Mutating a minibinder against a Fido domain-containing protein

A methionine sits amid the alanines, leucines and isoleucines of a helical patch on the target, a Fido domain-containing protein from the Terrabacteria group. Two glutamates lie along one edge of this greasy surface. Every structure and effect described here was predicted by a model, and none was verified by measurement.

Target sequence: MFLRFGGDVYPSLEEKAANLLYFIIKDHPYTDGCKRIAASLFLEFLARNNALYKDGVKIISDGALVAITLMIAESRAEEKEIMVKLVMNFLAM

Starting binder, 88 residues: EEEEEEEEEEDEEKSAVVSLMVALKLIIRAAKKKNPEEAREMLRRFQKYALRRYPAYAPAFKEFFRQFFRFFFANSGGYEEFFELYED

That methionine is target M71. The starting binder covered it with F61 and F64 from its third helix, while its first helix and a loop reached the edge around target E74 and E79. Each candidate was made from the running best and compared with it.

Candidate 1. Status of L20→M with F71→L: predicted affinity improved greatly over the starting design. Binder F71 had rested on target N89, A92 and M93, whereas leucine touched F90 and M93, perhaps a better fit for that hydrophobic corner. Binder position 20 only grazed target E74, before and after. Neither mutation was tested alone, and both were carried forward.

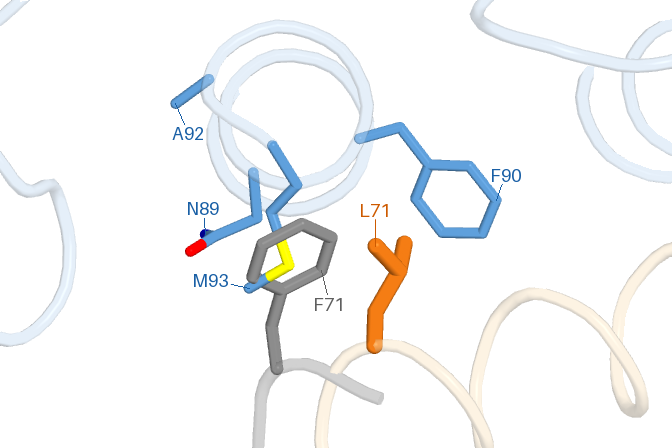
Binder F71→L beside target N89, F90, A92 and M93, with the old side chain gray, the new one orange and target residues blue. Dashes in these pictures mark polar contacts in a single prediction; the text goes by what most predictions agree on, which may be fewer bonds.

Candidate 2. For the V17→Y, A60→L and F64→M variant, the interface was predicted to bind far worse, and the model could not place the binder reliably. Binder V17 had touched target E74, A60 had sat against G63 and V66, and F64 had nestled among A64, A67, I68, M71, L86 and F90. Methionine may have filled that pocket poorly, or the two enlarged side chains may have lacked room.

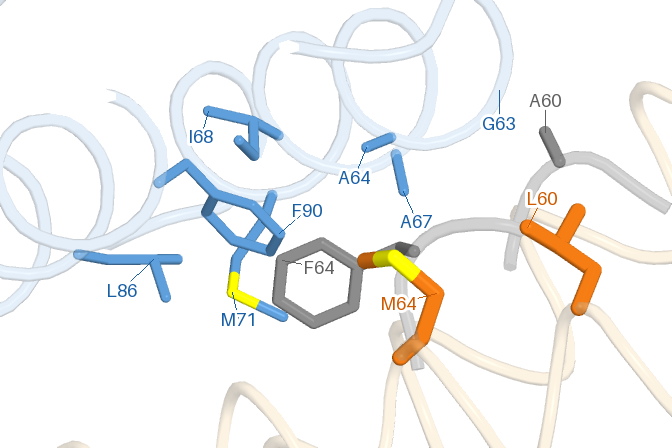
Binder F64→M and A60→L near target G63, A67, M71 and F90.

Candidate 3. With M20→L, V22→R and E63→D introduced, the computed verdict for binding was severe impairment. Binder E63 had hydrogen-bonded to target S61 and the backbone of G63, and the shorter aspartate made neither bond. Binder L20 now reached target M71, and R22 brushed E79. The lost bonds were one possible cause, but any of the three mutations could have contributed.

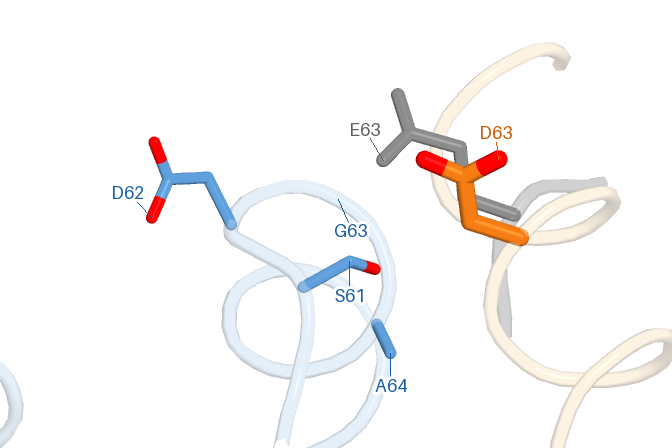
Binder E63→D beside target S61 and G63.

Candidate 4. A check of F61→Q with F64→R flagged predicted affinity as sharply down, with no dependable binding pose. Binder F61 had covered target A67, L70 and M71, next to the pocket occupied by binder F64. Burying polar or charged groups strips them of water, a cost this greasy surface probably could not repay.

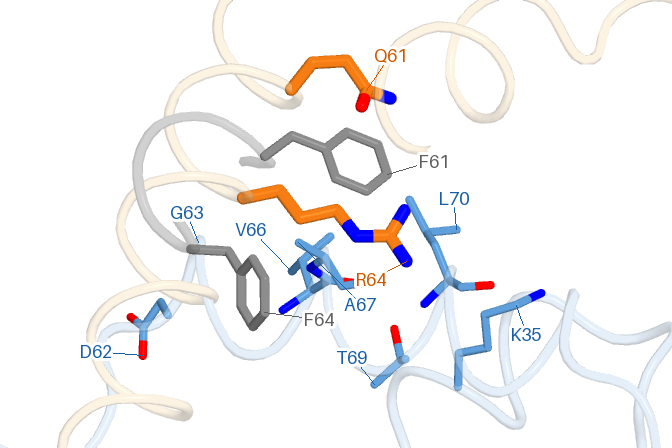
Binder F64→R and F61→Q, laid onto the earlier pose, near target V66, A67 and L70.

Candidate 5. Note on L24→R with A60→E: predicted binding fell steeply, and the pose became uncertain. Binder L24 had leaned on target M71, and A60 on G63 and V66. Both mutations put long, charged side chains where there was no obvious opposite charge to meet them.

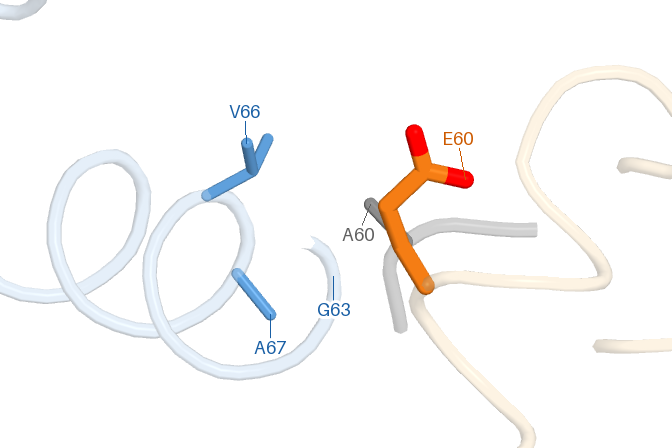
Binder A60→E facing target G63, V66 and A67.

Candidate 6. Status of L24→I with F68→L: predicted affinity diminished greatly versus the running best, and no trustworthy complex emerged. Binder L24 had met target M71, and F68 had lain against L86 and F90. Both replacements were hydrophobic, which suggested that shape mattered too: isoleucine branches nearer the backbone, and leucine offers less surface than a ring.

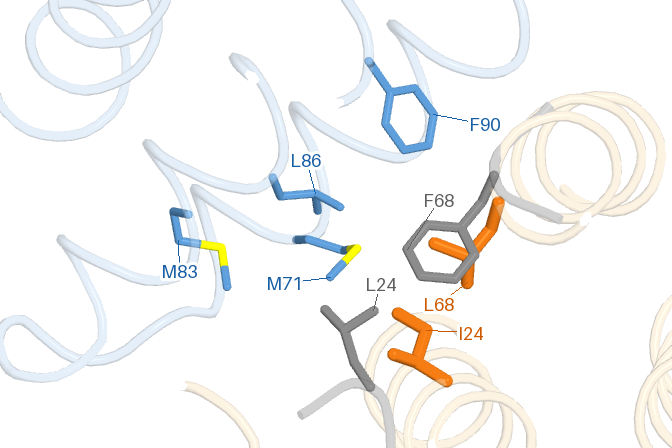
Binder F68→L and L24→I near target M71, L86 and F90.

Candidate 7. For the F61→Y, E63→W and Q67→I variant, modelled binding was much worse, with the binder's placement unresolved. Binder E63 and Q67 had hydrogen-bonded around target I59, S61 and G63, bonds the new side chains were ill suited to keep. Tyrosine also brought a hydroxyl to the nonpolar contact of binder F61 with target A67, L70 and M71.

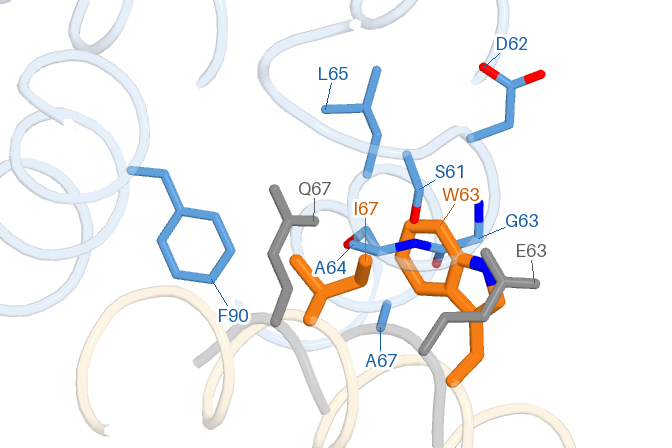
Binder Q67→I and E63→W, laid onto the earlier pose, near target S61, G63 and F90.

Candidate 8. Introducing A60→E and F61→K brought a verdict of heavy impairment in predicted binding, without a credible pose. The original binder pair had covered target G63, V66, A67, L70 and M71. Although opposite in charge, the replacements were probably both too polar for this stretch of helix.

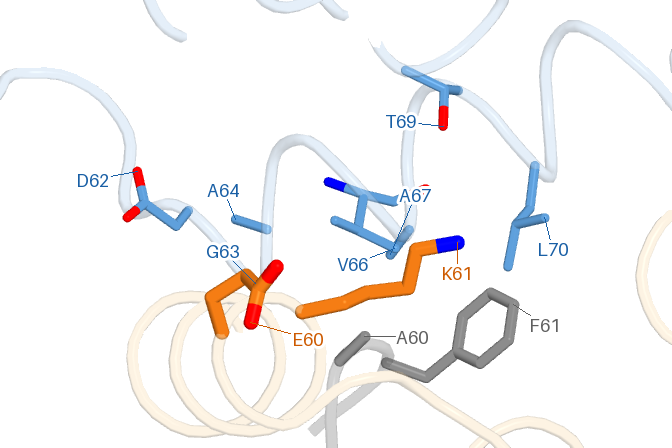
Binder A60→E and F61→K, laid onto the earlier pose, near target V66, A67 and L70.

Candidate 9. The check on V17→G, Q67→T and F82→L flagged predicted affinity as clearly up. Binder T67 kept the contact with target F90 but gave up glutamine's hydrogen bonds to the backbone of I59 and S61. Binder G17 only skimmed target E74, where valine had packed, and binder R53 gained a contact there, possibly using the freed space. Binder position 82 made no lasting target contact in either form. The credit could not be divided, and all three mutations joined the running best.

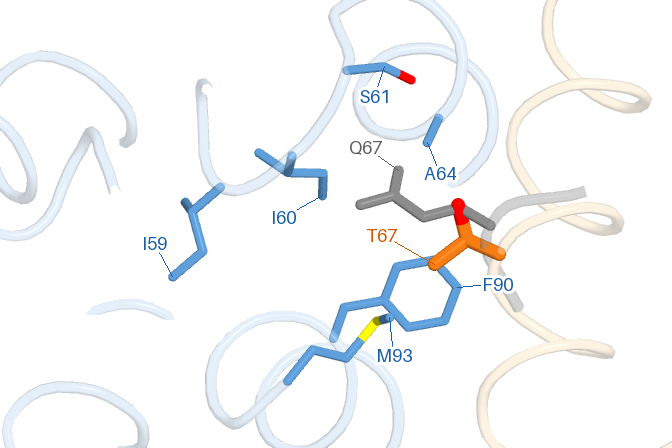
Binder Q67→T near target I59, S61 and F90.

Candidate 10. Note on E63→D with Y86→F: predicted binding stayed about level. By now binder E63 merely rested on target G63, and aspartate touched both G63 and A64. Unlike in candidate 3, there were no hydrogen bonds to lose, which may explain the tolerance. Binder position 86 stayed clear of the target, and neither mutation was kept.

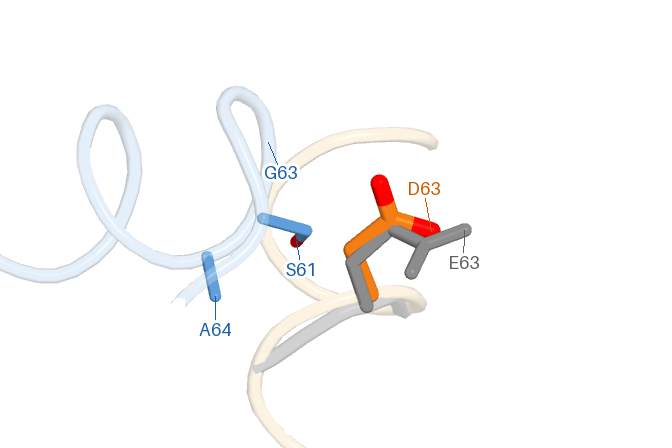
Binder E63→D beside target S61, G63 and A64.

Candidate 11. Status of M20→L, Y79→I and Y86→F: computed affinity dropped far below the running best. Binder position 20 still packed against target E74, position 79 remained out of contact, and F86 gained a contact with target I82. These contacts did not explain the loss. Since Y86→F had been tolerated in candidate 10, suspicion fell more on the other two mutations.

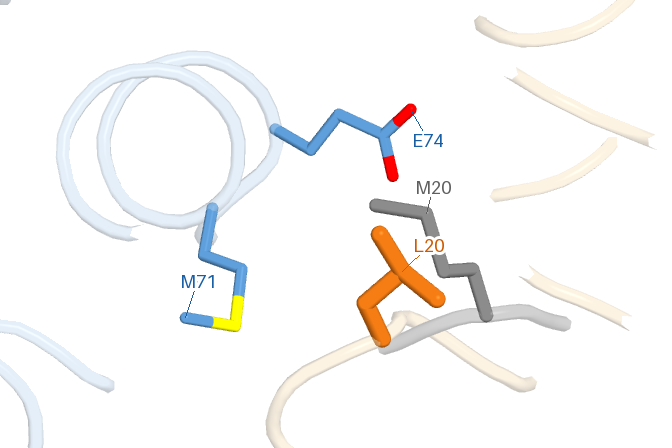
Binder M20→L near target M71 and E74.

Candidate 12. For the L24→I, Y57→R and F61→L variant, the interface was expected to bind much worse, and the model settled on no pose. Binder Y57 had covered target V66 and L70, while L24 and F61 had both met M71. Losing two aromatic rings plausibly thinned the cover over this helix, though L24→I had also featured in an earlier loss.

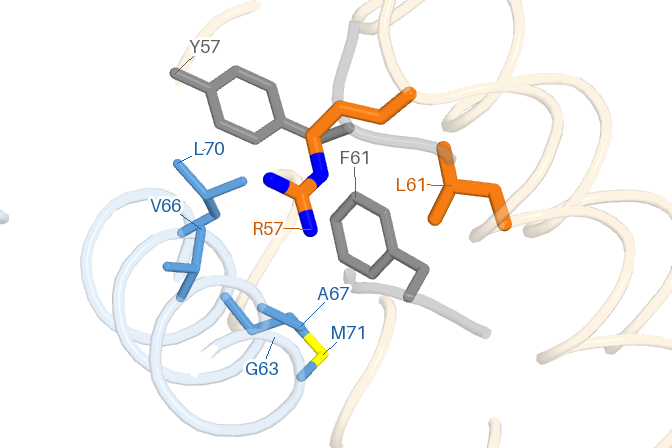
Binder Y57→R and F61→L, laid onto the earlier pose, near target V66, L70 and M71.

Candidate 13. With M21→A, L24→I and F72→T introduced, the predicted verdict was major impairment. Binder M21 had spanned target M71, E74, S75 and M83, but alanine touched only E79. Binder I24 left target M71 for I82 and L86, and T72 lost the ring's contact with N89. Binder K25 also lost its salt bridge to target E79, and binder R53 its contact with E74. New contacts, from binder S19 to target E79 and binder M20 to target M71, evidently did not compensate.

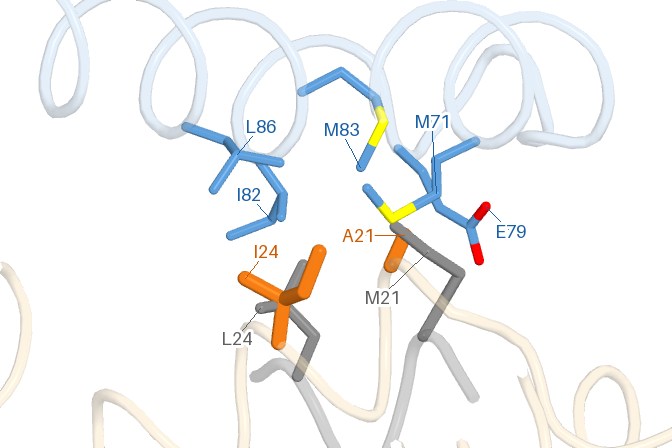
Binder M21→A and L24→I, with the old binder laid onto the new pose, near target M71, E79, I82 and L86.

Candidate 14. Checking Y57→F, F61→Q and F64→S flagged modelled affinity as far down, with no convincing pose. The binder's three rings had covered the target from V66 to M71, with F64 also reaching L86 and F90. Removing a hydroxyl at binder position 57 looked mild, so the likelier damage came from putting smaller, polar groups on the hydrophobic core.

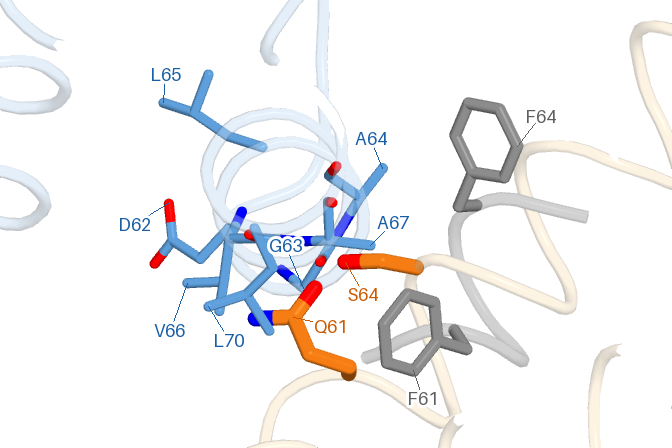
Binder F64→S and F61→Q, laid onto the earlier pose, near target A64, A67 and L70.

Candidate 15. Note on L24→I, I28→M and F72→W: predicted binding went down sharply, leaving the pose in doubt. Binder L24 had contacted target M71, I28 had grazed I82, and F72 had met N89. Tryptophan may have been too bulky. However, every candidate carrying L24→I had fared badly, which cast suspicion on it without isolating it.

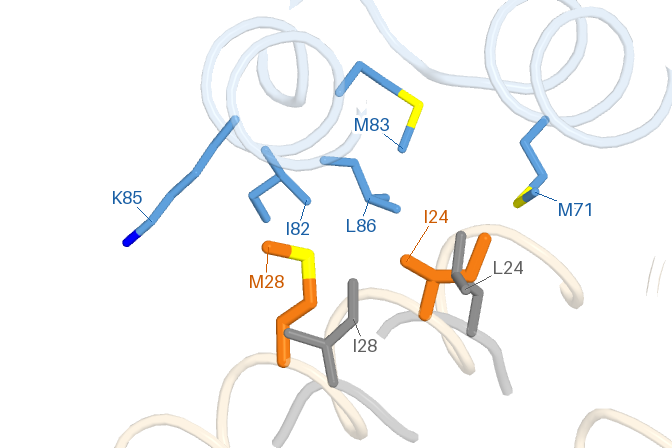
Binder L24→I and I28→M near target M71, I82 and L86.

Candidate 16. Status of L24→V with K25→E: expected affinity was greatly diminished, and the complex could not be modelled with confidence. Binder K25 had lain along target I82 and formed a salt bridge with E79, which a glutamate would be expected to repel. Valine at binder position 24 may also have fallen short of target M71.

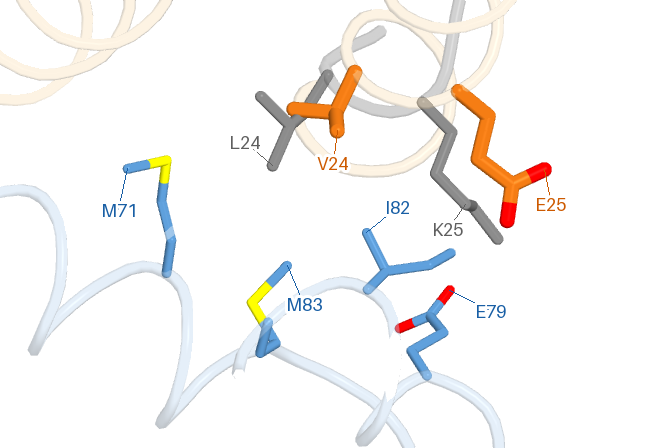
Binder K25→E and L24→V, laid onto the earlier pose, near target M71, E79 and I82.

Candidate 17. For the F46→Q, Y54→E and F64→Y variant, predicted binding was far worse, with no reliable placement. Binder F46 had touched target M71, and Y54 had packed on L70 and E74 while hydrogen-bonding to the latter. The mutations probably set acid against acid at target E74 and brought an amide and a hydroxyl into the greasy center.

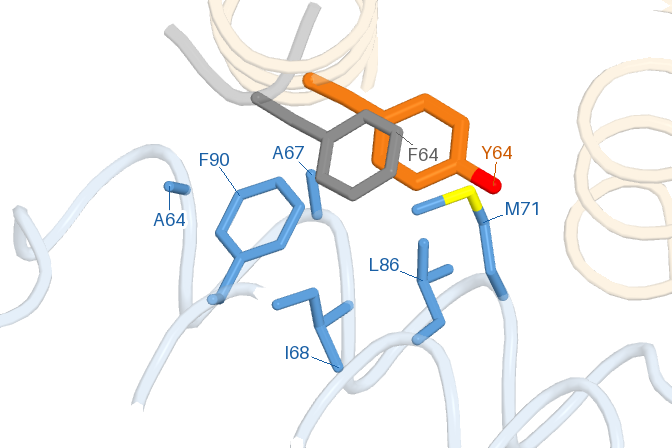
Binder F64→Y, laid onto the earlier pose, among target A64, A67, I68, M71, L86 and F90.

Candidate 18. Introducing M21→Y, K25→Y and Y54→V gave a verdict of severe impairment in computed binding, and the pose was indeterminate. These side chains could keep neither the salt bridge from binder K25 to target E79 nor the hydrogen bond from binder Y54 to target E74. A rigid ring may also have fitted poorly where the binder's flexible M21 had lain between target M71 and M83.

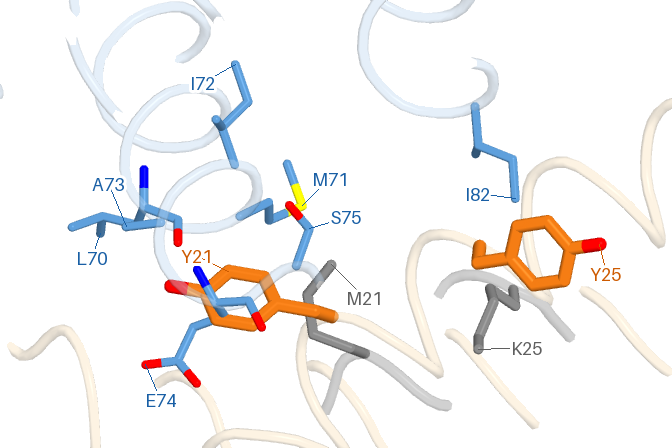
Binder M21→Y and K25→Y, laid onto the earlier pose, near target M71, E74, S75 and I82.

Candidate 19. The check on K25→R, F61→I and E63→W flagged predicted affinity as steeply down. The binder shifted, and none of the new residues held a consistent target contact. Binder M20 and R53 also left target E74, and binder F46 left M71. Arginine preserved the charge, so a smaller side chain on target M71 or a bulky one against G63 seemed likelier causes.

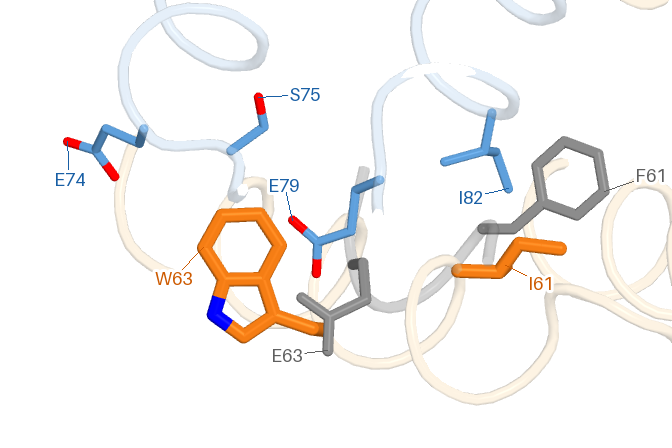
Binder E63→W and F61→I, with the old binder laid onto the new pose, and target E74, S75, E79 and I82 drawn.

The best design overall was candidate 9, carrying V17→G, L20→M, Q67→T, F71→L and F82→L. It was predicted to bind far better than the starting design, with a confidently modelled interface.

Final binder: EEEEEEEEEEDEEKSAGVSMMVALKLIIRAAKKKNPEEAREMLRRFQKYALRRYPAYAPAFKEFFRTFFRLFFANSGGYEELFELYED

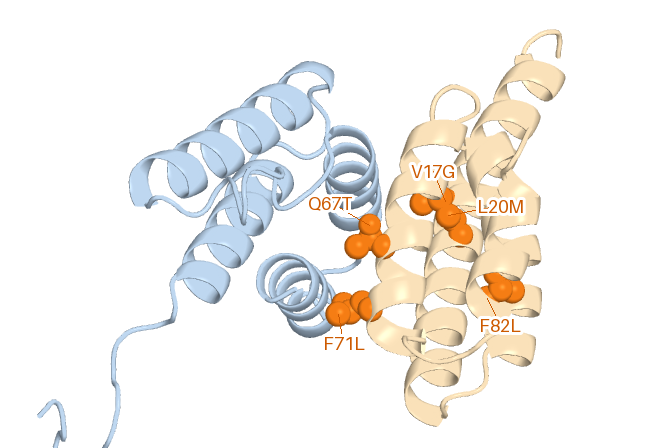
The whole final complex, with the target pale blue, the binder pale orange and side chains that differ from the start as orange spheres.

For this target, the predictions favored a closely fitted hydrophobic core, although mutations always came in groups, so single-position preferences remained inferences. Binder F61, F64 and F68 laid aromatic rings across target A67, L70, M71, L86 and F90. Binder M21, L24 and F46 closed around target M71, and Y57 covered V66 and L70. A small side chain suited binder position 60, opposite target G63, while the binder's modest T67 and L71 sat well against target F90.

At the acidic edge, the predictions favored complementary partners: binder K25 for target E79, and binder R53 and Y54 for target E74. They disfavored polar or charged groups in the core, acids facing those glutamates, and bulk against target G63. Even conservative replacements of binder L24, F61 or F64 appeared only in candidates predicted to bind far worse.